Edits to a minibinder against a Parvularcula DNA-binding stress protein

The target was a DNA-binding stress protein from Parvularcula, possibly a single domain of it: MATTETIAQKLLQVLGNTYVLYGKTHSYHWNVTGARFHALHNLFEEHYRAMWESLDDIAERIRTLGVTAPLSTREMAEASSIKENDNAVPSADTMLQNLVSDHTTWLEDAEGALDEASDVGDTGTEDLLSTLIAAHEKMRWMLKSSIDD

The starting design was a 64-residue minibinder: SEEEKRRDIERLDASYRQQLASAFAAYDAMNAALGGPSPKRRELFEEMIGAIVSRHPELRRKLQ

Structure prediction before any mutation:
């Protein structure tokens, strides 16, 4: 059975995933080129802003559960199961594919956290994760929809 | 208590309704930006809606 500390550890992973994915999306916003520049530049901005804003919601829930939030970018990266970008700029379609894959990883981890929160009746964490899961599903759908067929 | 449980269910239901509204708004916006709907975009959208609904049994009943 999950405990308050177990739920907080799952949220630490979700926070780390969100931070890394935010940074990757922000970086692609800077670096994307090509015929779809305007659309993708704006799409990536919409997504990284949403993810940046959600960091407070996740971190403050961790604090509500009595656990210290990360104090460094190193801690957030270490908690993440999502890998940071390589130092080479990929094509726009590869950027989209990478972000789709990363949102899928984010969703798998968040759904695991949701299941544990539900098991112990932690409704506040359940509500937060359900909202964020839907937001990341929407972002992934938009990214998938932007890939050239 | 039963009252706390009912209040929690009501909050979750409101959250899921907002999630659906946001998803439909995004679908409309993407269709407008990309020149109208497409079979692929609709299929992907329906998958997303299904996932939202599956997380809340009350919403599943209302959408039948």
């Amino acid at each position: 059975m999950a405990t308050t500390e177990t739920i907080a550890q799952k949220l630490l992973q979700v926070l780390g995933n969100t931070y890394v994915l935010y940074g990757k999306t922000h970086s692609y916003h800077w670096n994307v080129t090509g015929a779809r520049f305007h659309a993708l530049h704006n799409l990536f901005e919409e997504h990284y802003r949403a993810m940046w804003e959600s960091l407070d919601d996740i971190a403050e829930r961790i604090r509500t559960l009595g656990v210290t939030a990360p104090l460094s970018t190193r801690e957030m990266a270490e908690a993440s199961s999502i890998k940071e970008n390589d130092n080479a700029v990929p094509s726009a379609d590869t950027m989209l594919q990478n972000l789709v894959s990363d949102h899928t990883t984010w969703l798998e981890d968040a759904e695991g956290a949701l299941d544990e929160a539900s098991d112990v009746g932690d409704t506040g964490t359940e509500d937060l994760l359900s909202t964020l899961i839907a937001a990341h599903e929407k972002m992934r759908w938009m990214l998938k929809s932007s890939i050239d067929d | 208590s039963e009252e706390e449980k009912r209040r929690d269910i009501e909050r979750l239901d409101a959250s899921y309704r907002q999630q659906l509204a946001s998803a439909f708004a995004a679908y409309d916006a993407m269709n407008a930006a990309l020149g109208g709907p497409s079979p692929k975009r609709r299929e992907l959208f329906e998958e997303m809606i299904g996932a939202i609904v599956s997380r809340h049994p009350e919403l599943r009943r209302k959408l039948q």

All structures and judgments of binding here came from computed predictions of the interface, not from measurement.

The first variant, F45N with R55P, was a poorer predicted binder than the start. The model could place neither design reliably on the target, so contacts offered no explanation. Both edits lay in the binder's second helix, which a proline might well have disrupted.

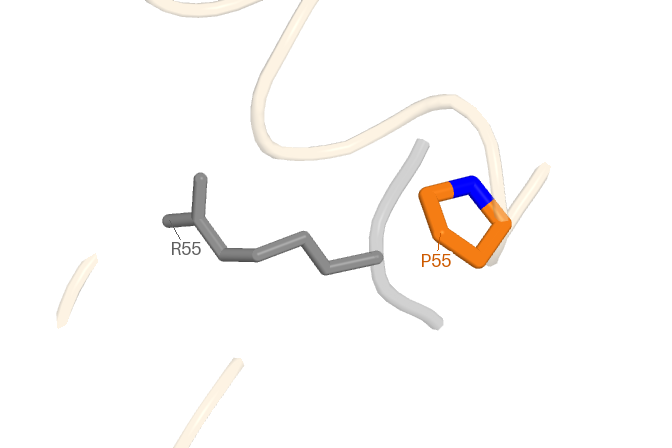
R55P, with the old binder overlaid on the new pose and no target residue near enough to draw; close-ups show old side chains in gray, new ones in orange and target residues in blue. These views use one predicted model apiece and draw its polar contacts as dashes; only those that persist from model to model count as bonds in the text.

With L44M and K62R, also in the second helix, the modelled interface improved, and this became the best design so far. A credible pose appeared, in which M44 lay against the target's K144 while R62 found no consistent partner. The flexible methionine may have suited the hydrocarbon stem of that lysine, but either edit could have been responsible.

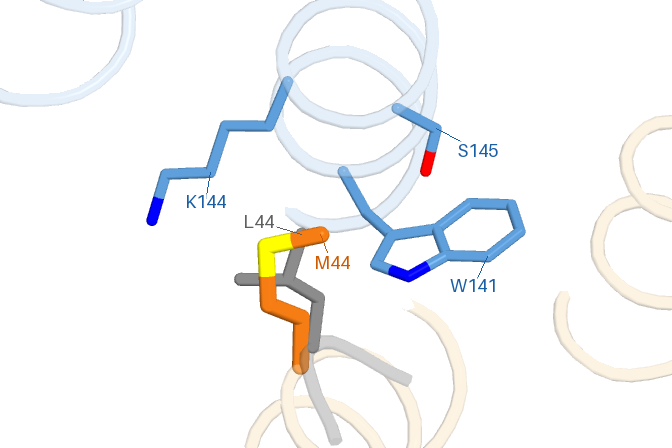
L44M beside the target's W141, K144 and S145.

Y27F and L34G, in the first helix, made the binder much less likely to bind, by the model. Y27 had rested on the target's W141 and L34 on its S145, and the variant no longer had a dependable pose. Glycine removes a side chain and loosens a helix, so it seemed the harsher edit, although the lost tyrosine hydroxyl could also have mattered.

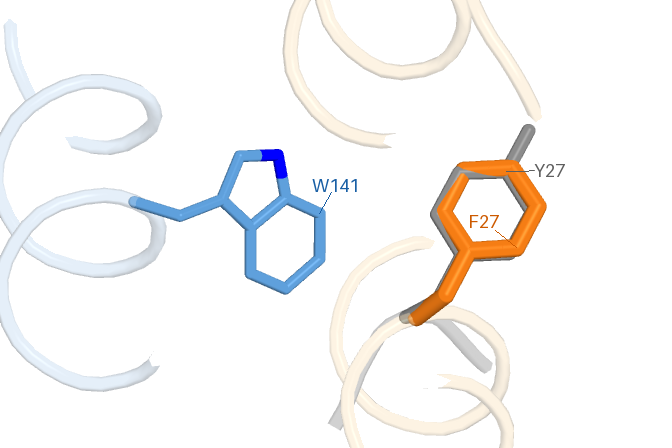
Y27F next to the target's W141.

The pairing of Q19Y and M30V underperformed badly in silico. In the first helix, Q19 had lain over the target's small A134, and M30 had reached across its W141, M142 and S145. Again the pose became uncertain. Tyrosine may have been too bulky for the first site, or valine too short to cover the second.

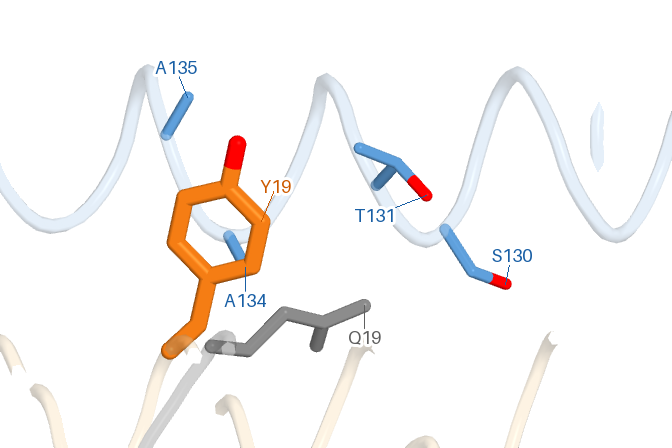
Q19Y among the target's S130, T131, A134 and A135.

A29E with K40R gave a better predicted binder, and both edits were carried forward. K40, in the second helix, had formed a salt bridge with the target's loop residue D149. Arginine kept it, nestled against D149 and added a hydrogen bond to the backbone of the target's K144, as its broad guanidinium group allows. That plausibly outweighed any repulsion in the first helix, where A29 had made no lasting contact and E29 now sat near the target's E46.

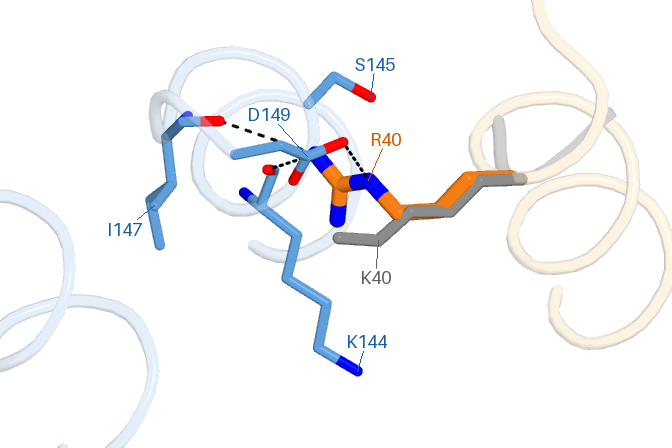
K40R with the target's K144, S145, I147 and D149.

M44L and P57E produced a large improvement in the modelled interface, making this the best design so far. The restored leucine leaned on the target's K144 just as methionine had, and neither P57 nor E57 engaged the target. Nearby, however, the binder's R55 gained contact with the target's L114, and R62 with its S118. Removing a proline probably let the second helix form more regularly and settle onto the target, though that edit was not tested alone.

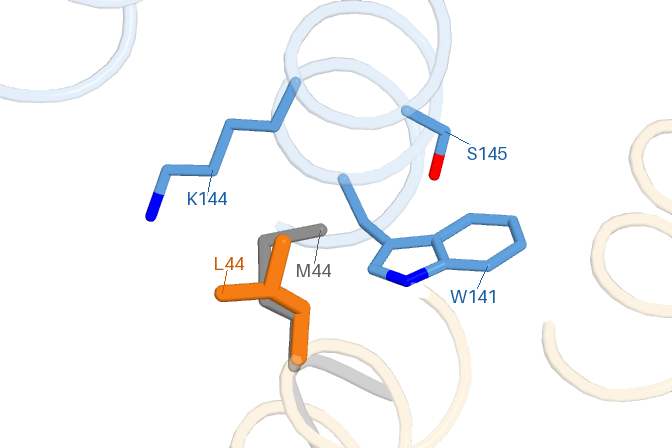
M44L near the target's W141, K144 and S145.

L59N and L63K, at the far end of the second helix, were expected to hurt binding and were not kept. L59 had lain along the target's E126, and L63 had grazed its T123. Now N59 hydrogen-bonded to the target's S130, while K63 hydrogen-bonded to T123 and formed a salt bridge with E126. But the binder's I52 lost contact with the target's A134, and exposed polar bonds, which compete with water, may not have repaid the lost nonpolar packing.

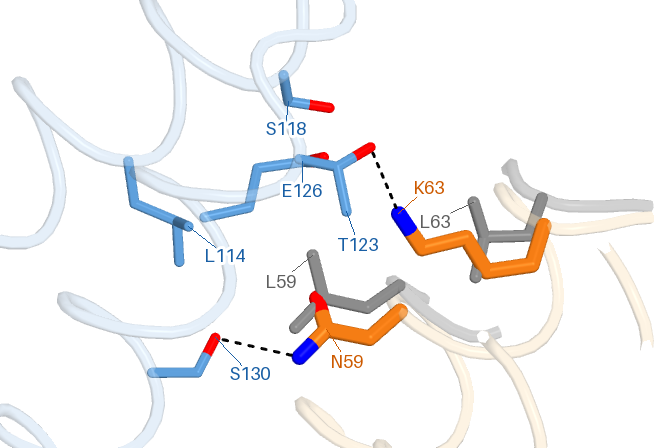
L59N and L63K facing the target's L114, S118, T123, E126 and S130.

The variant carrying R41Q and L63Q was a far poorer predicted binder. R41, in the second helix, had lain against the target's W141 and S145, with a backbone hydrogen bond to W141. Glutamine held only S145, hydrogen-bonding to its backbone, while position 63 stayed marginal. The first helix also rearranged, with A26 leaving the target's M142 and L34 leaving its S145. Losing arginine's long, flat contact with the tryptophan seemed the likelier cause.

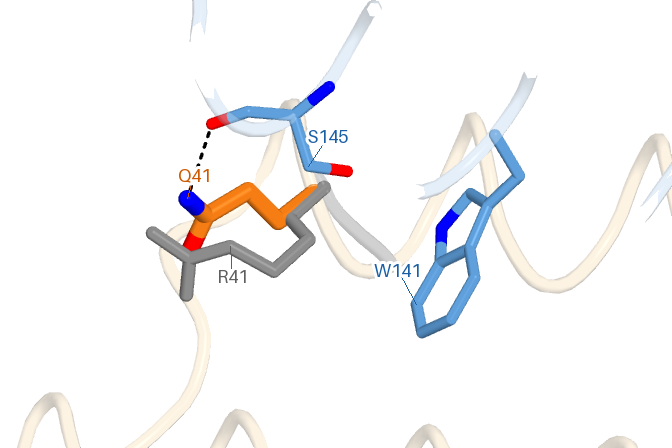
R41Q alongside the target's W141 and S145.

F45V with R55K made the modelled interface deteriorate sharply. V45 still met the target's W141, as F45 had, though with a smaller side chain. R55 had covered the target's L114 and I133 and formed a salt bridge with its E137, whereas lysine held none of them. The pose shifted, and the binder's R41 lost its hydrogen bond to W141. Keeping the positive charge had not preserved the contacts at 55, although the valine may have driven the shift.

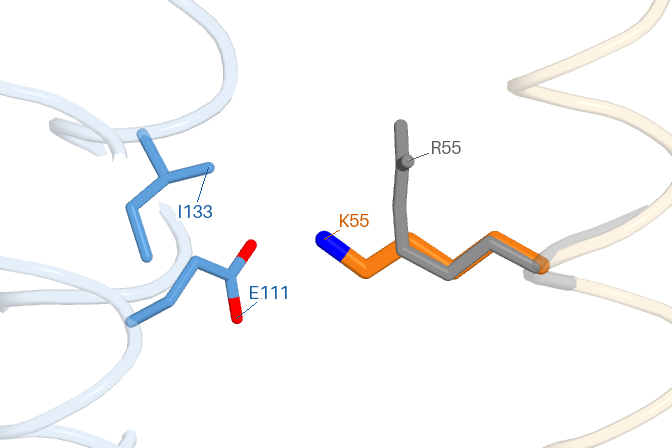
R55K with the target's E111 and I133, the old binder superposed on the new pose.

S22D and R40K left predicted binding about the same and were not adopted. S22, in the first helix, had hydrogen-bonded to the target's K138, which aspartate only brushed despite its opposite charge. R40 had by now only a faint contact with the target's D149, and lysine had an equally faint one with its D148. Both positions appeared tolerant of these swaps.

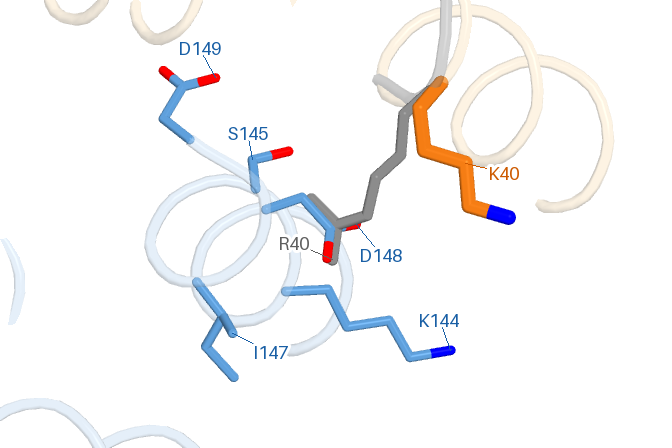
R40K near the target's K144, S145, I147, D148 and D149.

A26D and Y27F were expected to hurt binding severely. Like the alanine, D26 sat against the target's K138 and M142. It added a salt bridge to K138 but also approached the target's negative E46. F27 kept the tyrosine's contact with the target's W141, while the binder's R41 stopped lying against that ring. Crowding a carboxylate beside a methionine and another acid was probably costly, yet Y27F had now featured in two large setbacks and could not be cleared.

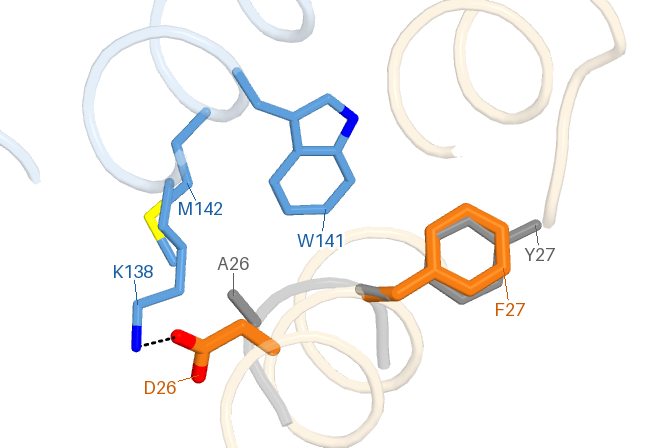
A26D and Y27F against the target's K138, W141 and M142.

Combining A26V with F45R left the design far less likely to bind, by the model. Valine kept the target's M142 but exchanged K138 for W141, and R45 touched W141 as phenylalanine had. The pose moved, separating the binder's S15, Q19 and Y27 from the target's T131, A134 and W141, respectively. Either branching at the snug position 26 or a charge at 45 could have displaced the helices.

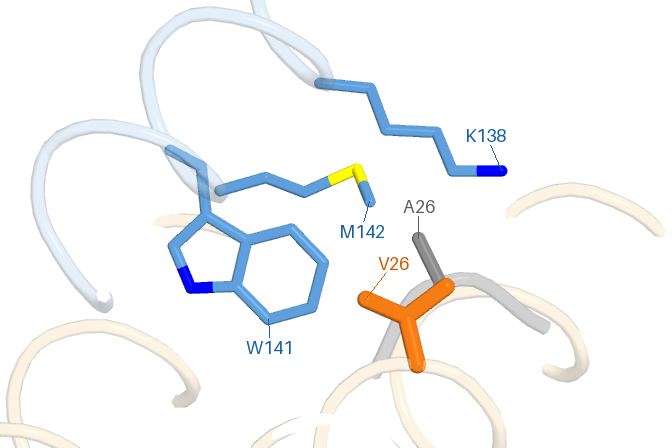
A26V amid the target's K138, W141 and M142.

R41Y and F45Y underperformed by a wide margin in silico. Y41 kept the backbone hydrogen bond to the target's W141 and the contact with its S145, but no longer lay against the tryptophan, which Y45 still did. In the first helix, A26 lost the target's M142 and L34 lost its S145. A rigid ring may have been a poor substitute for arginine, or the hydroxyl at 45 hard to accommodate.

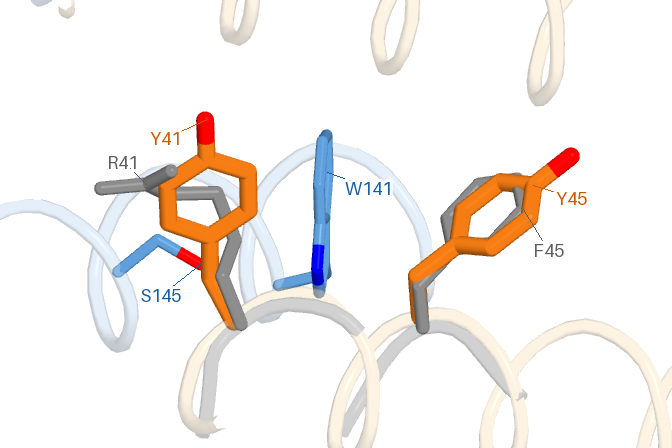
R41Y and F45Y around the target's W141 and S145.

D8Q with E29N, both in the first helix, made no real difference to the modelled interface, so the best design so far stood. Position 8 skimmed the target's T123 either way. Asparagine removed the like-charge pairing with the target's E46 and made no stable contact of its own, which suggested that the repulsion had cost little.

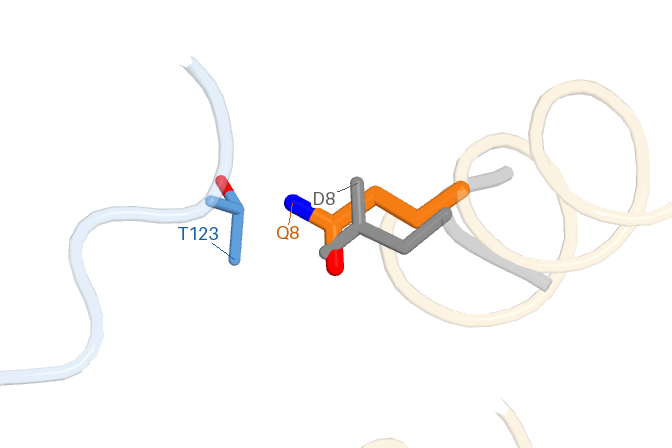
D8Q by the target's T123.

R41K and F45Y yielded a much poorer predicted binder. Lysine, like tyrosine before it, kept the backbone hydrogen bond to the target's W141 and the contact with S145 but lost the packing against the ring. Y45 stayed on W141, while the binder's I52 left the target's A134. This fitted a need for arginine's shape as well as its charge, although F45Y was common to both variants and might have explained both losses.

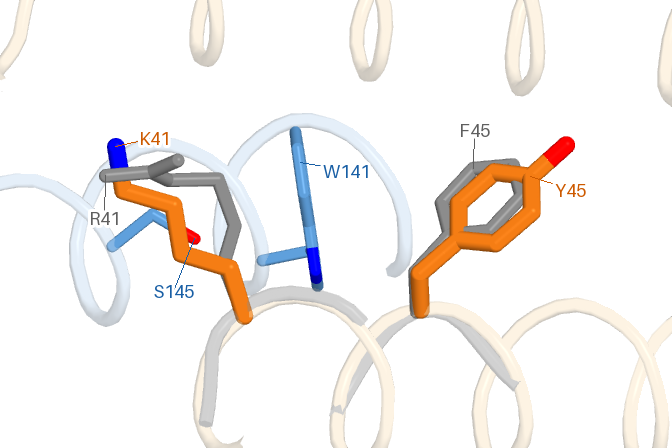
R41K and F45Y at the target's W141 and S145.

With E29V and R55L, the modelled interface deteriorated. Valine moved clear of the target's E46, as asparagine had without consequence, which pointed toward position 55. Leucine preserved the contacts with the target's L114 and I133 and added its S130, but could not form the salt bridge to its E137. Nonpolar bulk apparently did only part of arginine's job.

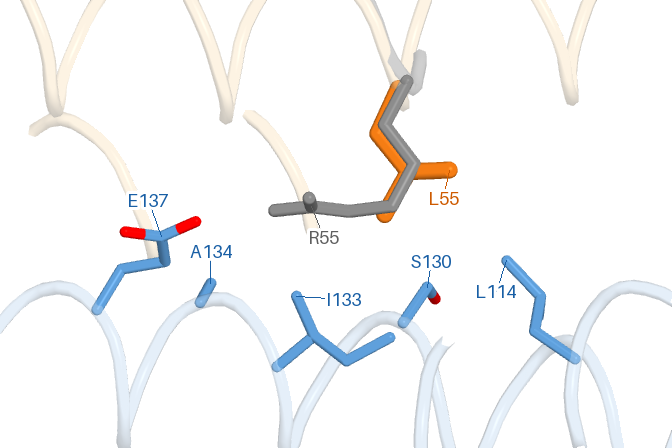
R55L among the target's L114, S130, I133, A134 and E137.

A23D and R55A were far less favorable for binding, by the model. A23, in the first helix, had only just reached the target's K138, and aspartate formed a salt bridge with it. A55, however, retained none of arginine's contacts. The pose shifted, and the binder's S15, Q19 and A26 lost the target's T131, A134 and K138, respectively. The second helix had probably lost an anchor, though the new charge at 23 may also have pulled the binder out of position.

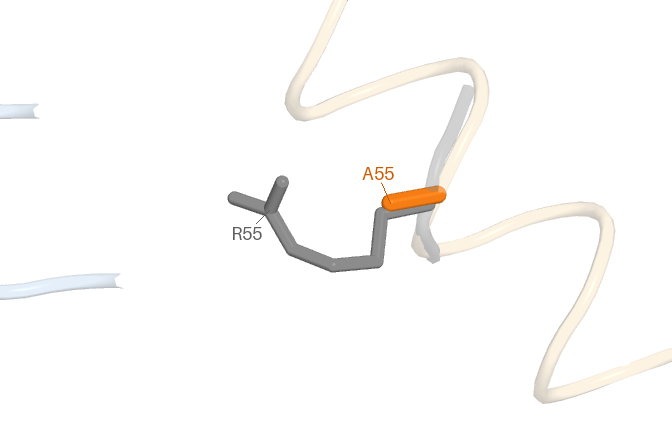
R55A, with the old binder overlaid on the new pose and no target residue within drawing range.

The best design overall was the one reached with M44L and P57E. It differed from the start by A29E, K40R, P57E and K62R, and was a far better predicted binder, with a confidently modelled interface: SEEEKRRDIERLDASYRQQLASAFAAYDEMNAALGGPSPRRRELFEEMIGAIVSRHEELRRRLQ

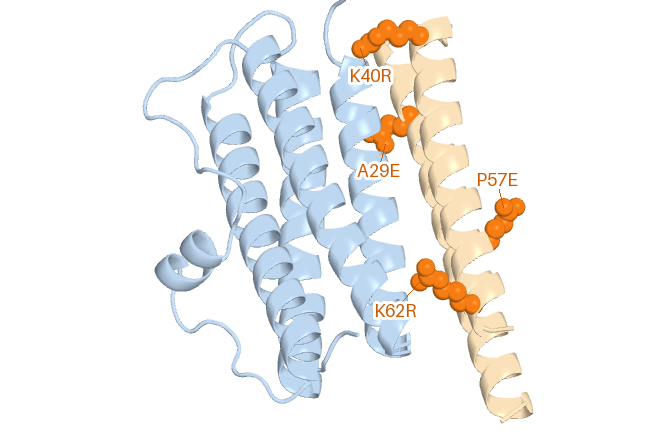
The whole final complex, with the target in pale blue, the binder in pale orange and side chains that differ from the start as orange spheres.

The predictions favored a binder that surrounded the target's W141 with aromatic rings at 27 and 45, methionines at 30 and 48, and arginine at 41. They also favored arginine at 55, which combined nonpolar contact with the target's L114 and I133 with a salt bridge to its E137. Small A26 fitted against the target's K138 and M142, Q19 and I52 covered its A134, and leucines at 34, 44 and 59 met its S145, K144 and E126. Polar contacts from the binder's R11, S15 and R62 to the target's D127, T131 and S118 completed the surface, while binder positions 8, 22, 29 and 40 tolerated some change.

Because edits came in pairs, the individual preferences remained inferences. The predictions argued against proline in the second helix, anything larger than alanine at 26, and replacing R41, F45 or R55, even with similar residues. Nor did they favor trading close packing for extra salt bridges or hydrogen bonds.